Editing a nanobody against a DUF2750 domain-containing protein

The target is a DUF2750 domain-containing protein from Plesiomonas shigelloides.

Target sequence: MSQLGNDLQANLALFAAETQQTGVVWGLCQDEVDWLSMESTQFEDGEVMPFWSNEADARVHCDEEWADFVPTPIPLNLFMNEWLLTLTEDGVLLGLNWNTDLEGDELEPEAVAKLFI

Starting nanobody, numbered sequentially rather than by an antibody scheme: QVQLVESGGGLVQAGDSLRLACAASGITLRYSDMGWFRQAPGKEREYIARIISVNGKTYYADSVKGRYTISRDNAKNTAYLQMNSLKPEDTANYYCAALDWLDEDADPDGFDYWGQGTQVTVSS

Predicted structure:
Amino acid sequence: MSQLGNDLQANLALFAAETQQTGVVWGLCQDEVDWLSMESTQFEDGEVMPFWSNEADARVHCDEEWADFVPTPIPLNLFMNEWLLTLTEDGVLLGLNWNTDLEGDELEPEAVAKLFI
Amino acid sequence: QVQLVESGGGLVQAGDSLRLACAASGITLRYSDMGWFRQAPGKEREYIARIISVNGKTYYADSVKGRYTISRDNAKNTAYLQMNSLKPEDTANYYCAALDWLDEDADPDGFDYWGQGTQVTVSS
């Protein structure tokens, strides 16, 4: 498994490849029910949720202010069929495979779905 | 083995309220959608309400909107249907159903597991 680097397009391609292979998307969850979301850095008043295709890549962020969050699996079937639809309805963006410095794009759910075509 | 057990049915009068419960085992509600359906004698099974895995979002059939509330308690692995302002037309067998997203073959348009039903009878 490769570490996420500064080639953000490679990180996105890895998200699609790994999740299709494992069937699992990793989000950050605390108290078993509260999924991490944050204010967009790219869009005023935007909300974004980060996800990773690999547990270890998600876990590197579970320290300091995020120490109470745990990498938590989401079945890819659930991610594609319910998460993307619900985030569309709520106007929430996704961050996919942001690197160790939390660098990466903020994507609309429709753009995320197109990665799997 | 997945098991859904409905409870809380009974005989009530028009205008009363009733709360149904659906205790689930063999699945975890965090990764499940739960639904309630009903079937009156001689009629087809009717969709009533759904609560989905993501953020507990809820959806209702027009026939019950504003009168019924679906909810869940993930810690108790139990779904609920609160029924208010009951009418004789609400008389039916009420069924709990589940879609388990941990099942690779889950059909997003359907429910894979069903309870045995609980009878609700509303007299005038």

All structures and binding outcomes here are computed predictions, not measurements.

1. The first mutant carries L102V, D103W and E104T in the binder's CDR3. In the starting design, the initial parent sequence, L102 rests against target P75, while D103 and E104 only graze target N77. Together the edits are predicted to be strongly deleterious. The mutant cannot be placed reliably on the target, so the effects of a shorter side chain, added bulk and lost negative charge cannot be separated.

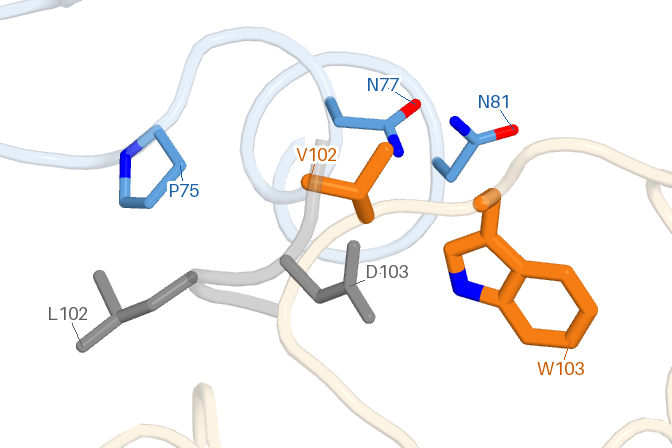
L102V and D103W are overlaid on the parent's pose near target P75, N77 and N81, with old side chains gray, new ones orange and target residues blue. Only one of the repeated predictions is pictured each time, with dashes for its possible hydrogen bonds; the text follows the consensus of the predictions, so the two can differ.

2. The next mutant combines I52V, K57E and W101Y. Binder I52 contacts target E82, and K57 forms salt bridges with target E89 and D90. Binder W101 lies across target N77, L78, N81 and E82, hydrogen-bonding to the last. By the score, the mutant is far inferior. No dependable binding geometry emerges. Glutamate at 57 would plausibly repel lysine's acidic partners, although this edit is not tested alone.

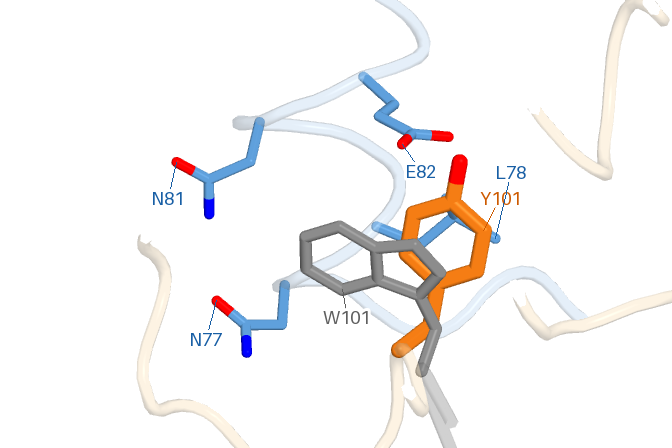
W101Y is superimposed on the parent's pose beside target N77, L78, N81 and E82.

3. D33N, V54E and W101F are made together. Binder D33 sits near the like-charged target E82, V54 contacts target E82, W83 and T86, and W101 covers the neighboring helical surface. This combination is predicted to be highly deleterious, and its placement is uncertain. Any relief from neutralizing D33 may be outweighed by a new carboxylate near target E82 or by the loss of the indole.

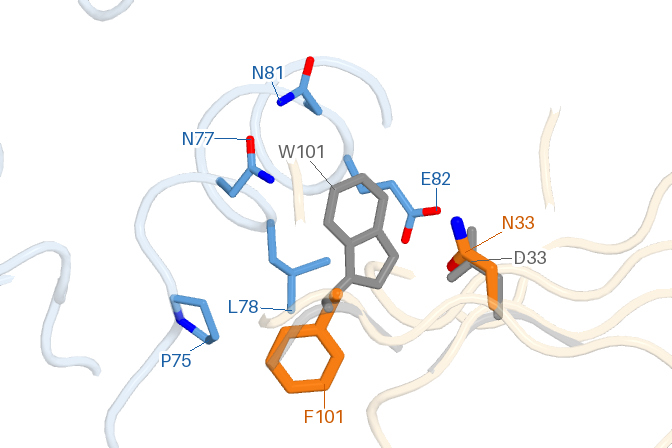
W101F and D33N are laid onto the parent's pose with target P75, N77, L78, N81 and E82.

4. W101Y alone replaces the indole that spans target N77, L78, N81 and E82 with a phenol. The mutant is far inferior to the parent sequence by the score and yields no trustworthy complex. Since tyrosine is also aromatic and can donate a hydrogen bond, tryptophan's size and shape probably matter. This edit could by itself account for the outcome of mutant 2.

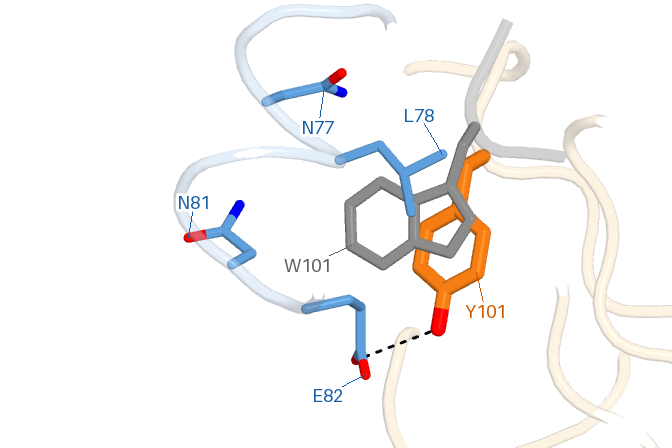
W101Y is shown against target N77, L78, N81 and E82.

5. R30K exchanges one basic residue for another in CDR1, where the arginine only brushes target E32 and T72. The edit is predicted to be neutral, and the parent sequence is kept. Lysine makes the same glancing contacts, suggesting that neither flexible, charged side chain contributes much here.

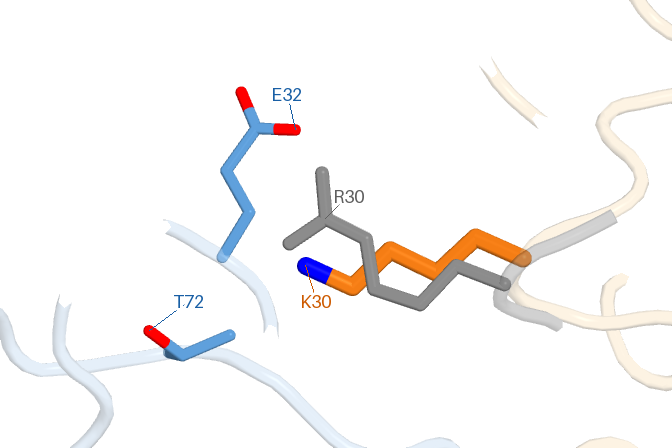
R30K appears beside target E32 and T72.

6. Y59W enlarges a CDR2 residue that hydrogen-bonds to target E89. By the score, this mutant is inferior. The tryptophan finds no consistent contact, and the bond from the backbone of binder S53 to target E82 also disappears. The tyrosine hydroxyl probably reaches the carboxylate in a way that an indole nitrogen cannot.

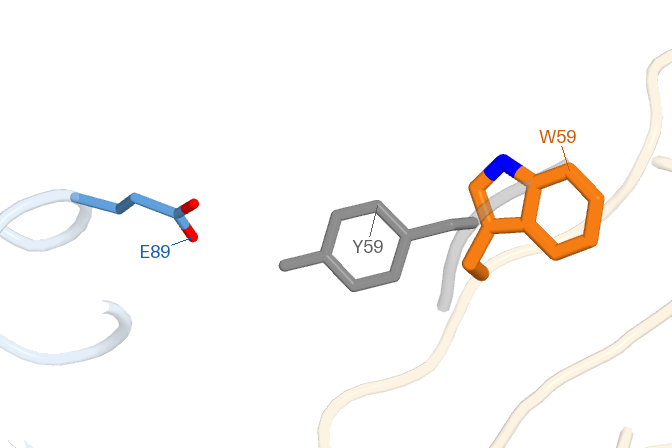
Y59W is drawn with target E89.

7. W101N puts a small amide in place of the ring system lying over target N77, L78, N81 and E82. The prediction is strongly deleterious, with no reliable bound arrangement. Asparagine can donate hydrogen bonds, but it presumably lacks the reach and nonpolar area to cover this helical face.

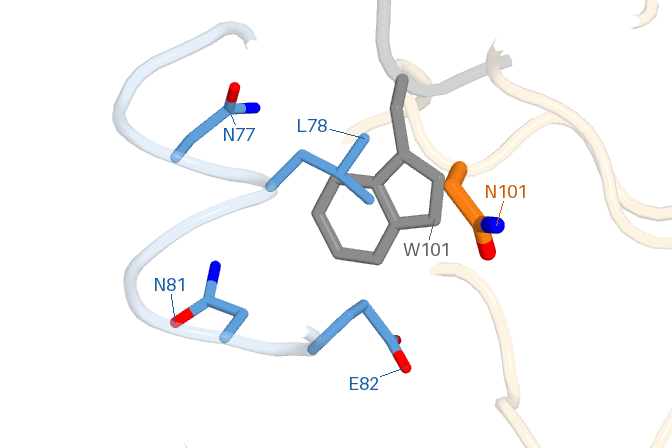
Target N77, L78, N81 and E82 are shown around the W101N edit.

8. R30F, I52L and E104D alter all three CDRs. Binder R30 skims target E32 and T72, I52 leans on target E82, and E104 lies just within reach of target N77. The set is predicted to be beneficial, and the mutant becomes the parent sequence. F30 settles against target E32, W35 and T72, while L52 and D104 keep their predecessors' contacts. The backbone of binder V54 gains a hydrogen bond to target E82, and binder P108 leaves target N81. Aromatic packing by F30 is a plausible explanation, but no mutant isolates it.

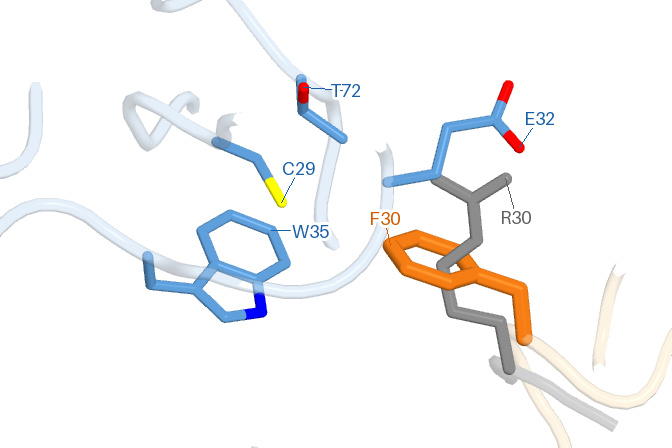
R30F is shown among target C29, E32, W35 and T72.

9. Y31V shortens a CDR1 residue that hydrogen-bonds to the backbone of target P73 and rests on target P75. The mutant proves far inferior by the score. Valine scarcely reaches P75, the bond to P73 is gone, and binder V54 loses its backbone bond to target E82. The likely cause is the removal of a hydroxyl held at the right distance from the target's main chain, perhaps compounded by poorer packing.

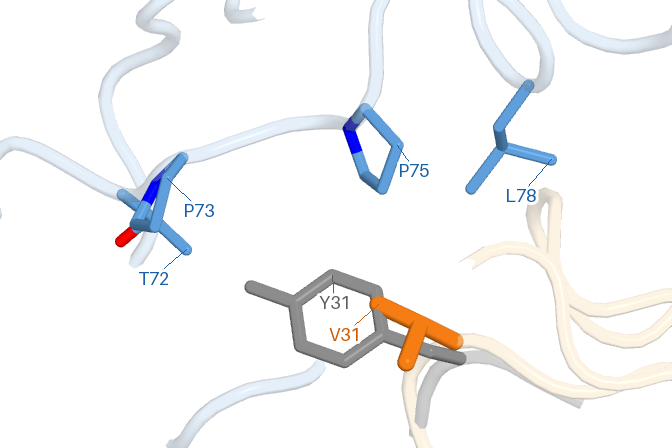
Y31V is drawn beside target T72, P73, P75 and L78.

10. W101Y is now made in the current parent sequence, where the tryptophan still contacts target N77, L78, N81 and E82. The edit is predicted to be deleterious, though less severely than in mutant 4. Tyrosine keeps the packing with N77, L78 and E82 and the hydrogen bond to E82, but misses N81. Binder V54 also loses its backbone bond to target E82. The smaller ring apparently covers too little of the helix.

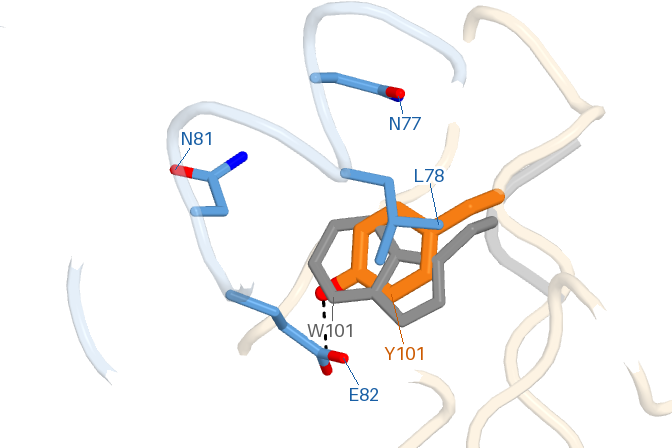
W101Y is viewed with target N77, L78, N81 and E82.

11. V54Y introduces an aromatic ring into CDR2, where valine touches target E82, W83 and T86 and bonds to E82 through its backbone. Superior by the score, this mutant becomes the parent sequence. Tyrosine preserves those interactions and extends to target L87, while binder P108 regains target N81. The longer side chain probably fills space that valine leaves open.

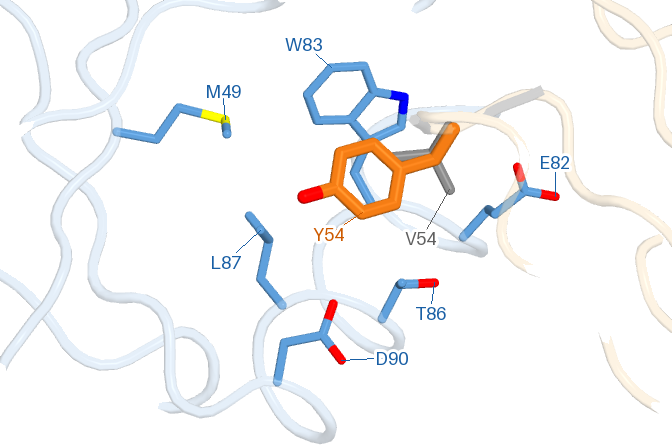
V54Y is shown among target M49, E82, W83, T86, L87 and D90.

12. Y31F removes only the hydroxyl from a tyrosine that lies against target P73 and P75 and bonds to the P73 backbone. This edit is predicted to be strongly deleterious. Phenylalanine retains only the P75 contact, and binder K57 no longer rests on target T86. Taken with Y31V, the result suggests that the hydrogen bond anchors CDR1 and that a ring alone is insufficient.

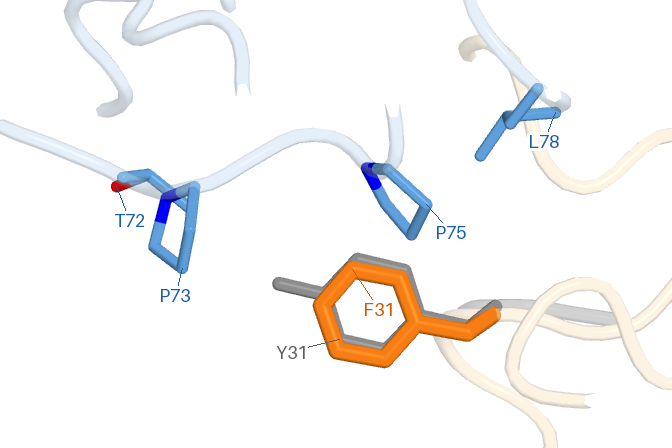
Y31F appears with target T72, P73, P75 and L78.

13. S53K lengthens a small CDR2 residue that sits against target L78 and makes a backbone hydrogen bond to target E82. By the score the mutant is far inferior, and it has no well-defined position on the target. A long, charged side chain probably cannot fit beside the leucine without displacing the loop.

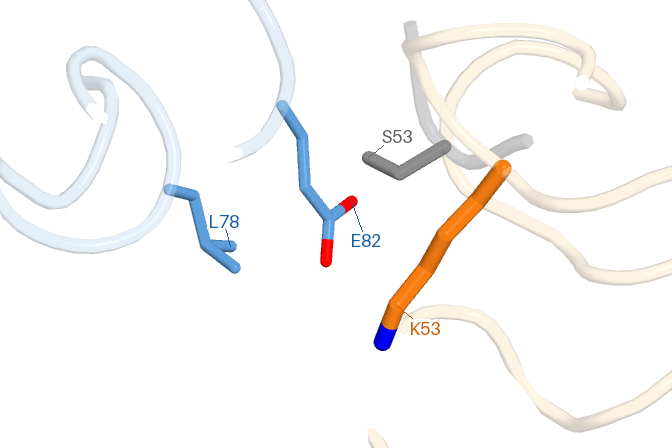
S53K is drawn next to target L78 and E82.

14. F30Y, S53Y and Y54H come together. Binder F30 contacts target E32, W35 and T72, S53 adjoins target L78 and E82, and Y54 meets target E82, W83, T86 and L87. The combination is predicted to be severely deleterious. The modelled interface rearranges, with Y30 touching target E32 and bonding to its backbone, and Y53 finding no lasting partner. H54 moves against target W35, I74, L78 and W83, with hydrogen bonds to target W35 and P73. Binder N55 picks up target W83 and T86, but binder Y31 loses its bond to target P73. Bulk at 53 may drive the shift, consistent with S53K, though the edits are not separated. New contacts need not compensate for those they displace.

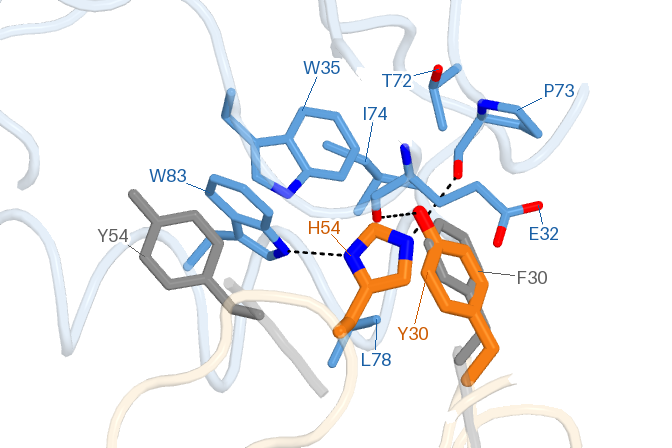
Y54H and F30Y are shown with the old binder laid onto the new pose, near target E32, W35, T72, P73, I74, L78 and W83.

15. This mutant carries Y54N, Y59F and A106N. Binder Y54 lies against target E82, W83, T86 and L87, Y59 bonds to target E89, and the A106 backbone bonds to target N77. The result is inferior by the score. N54 still touches target E82 and W83 and makes hydrogen bonds to target W35, E82 and T86, but it gives up L87. F59 has no persistent contact, N106 only grazes target N77, and binder K57 leaves target T86. Reduced packing at 54 and lost bonds at 59 and 106 could each contribute.

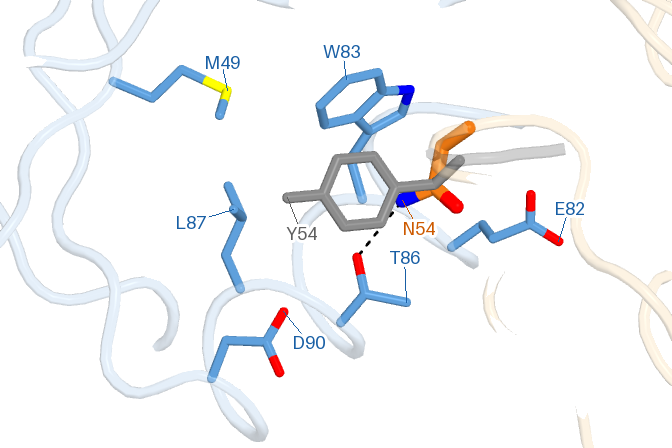
Y54N is viewed among target M49, E82, W83, T86, L87 and D90.

16. N55L replaces a polar CDR2 residue that makes only marginal contact with target V33. The edit is predicted to be beneficial and is carried into the parent sequence. Leucine nestles against target W35 and W83, and binder Y54 gains a hydrogen bond to target D90, although binder P108 loses target N81. A nonpolar side chain probably suits these indole rings better than an amide does.

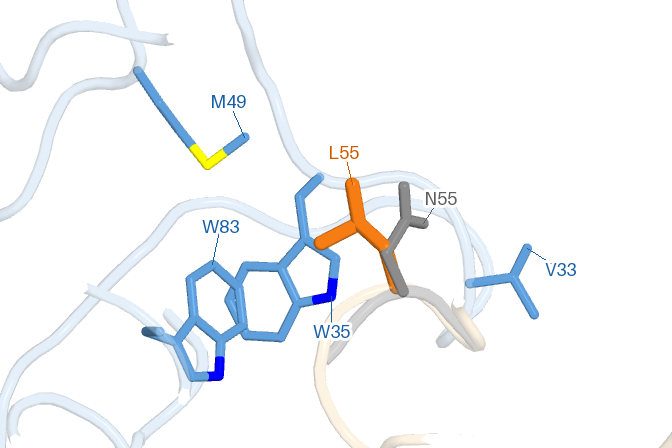
N55L is shown with target V33, W35, M49 and W83.

17. Y54F deletes the hydroxyl that bonds to target D90, from a ring that contacts target E82, W83, T86 and L87. The mutant is inferior by the score and is not kept. Phenylalanine retains the ring contacts and the backbone bond to E82 and adds target M49, while binder P108 regains target N81. However, the D90 bond is lost, and binder L55 parts from target W35 and W83. The hydroxyl may therefore help hold the loop where its neighbor can pack.

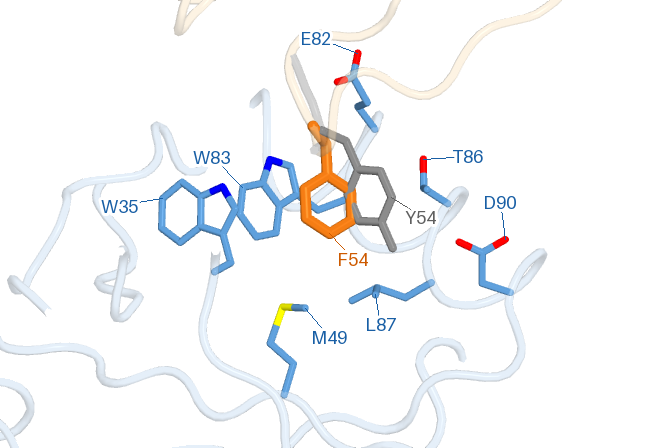
Y54F is drawn among target W35, M49, E82, W83, T86, L87 and D90.

The best design overall is mutant 16, which carries R30F, I52L, V54Y, N55L and E104D. It is far superior to the starting design by the score, and its interface is predicted with confidence.

Final sequence: QVQLVESGGGLVQAGDSLRLACAASGITLFYSDMGWFRQAPGKEREYIARILSYLGKTYYADSVKGRYTISRDNAKNTAYLQMNSLKPEDTANYYCAALDWLDDDADPDGFDYWGQGTQVTVSS

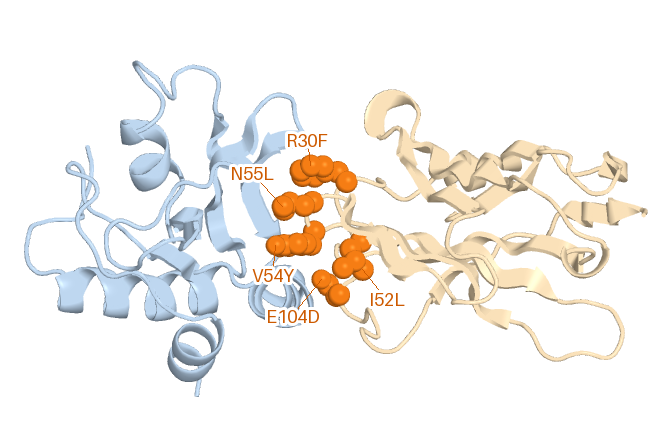
The whole final complex shows the target in pale blue and the binder in pale orange, with side chains that differ from the start as orange spheres.

The predictions favor a binder that covers the target's helical surface from N77 to D90 with CDR2 and CDR3, while CDR1 holds the strand around target P73. They favor tryptophan at binder position 101, for broad packing and a bond to target E82, and tyrosines at 31, 54 and 59, whose hydroxyls reach the target's P73 backbone, D90 and E89, respectively. Nonpolar side chains suit the area around target W35 and W83: leucine at binder position 55 and, less certainly, phenylalanine at 30. The models also support a small residue at binder position 53 and, on evidence from contacts and a combined mutant, a positive charge at 57 facing target E89 and D90. They disfavor shrinking binder W101, removing the hydroxyl at 31 or 54, putting tryptophan at 59, and crowding position 53.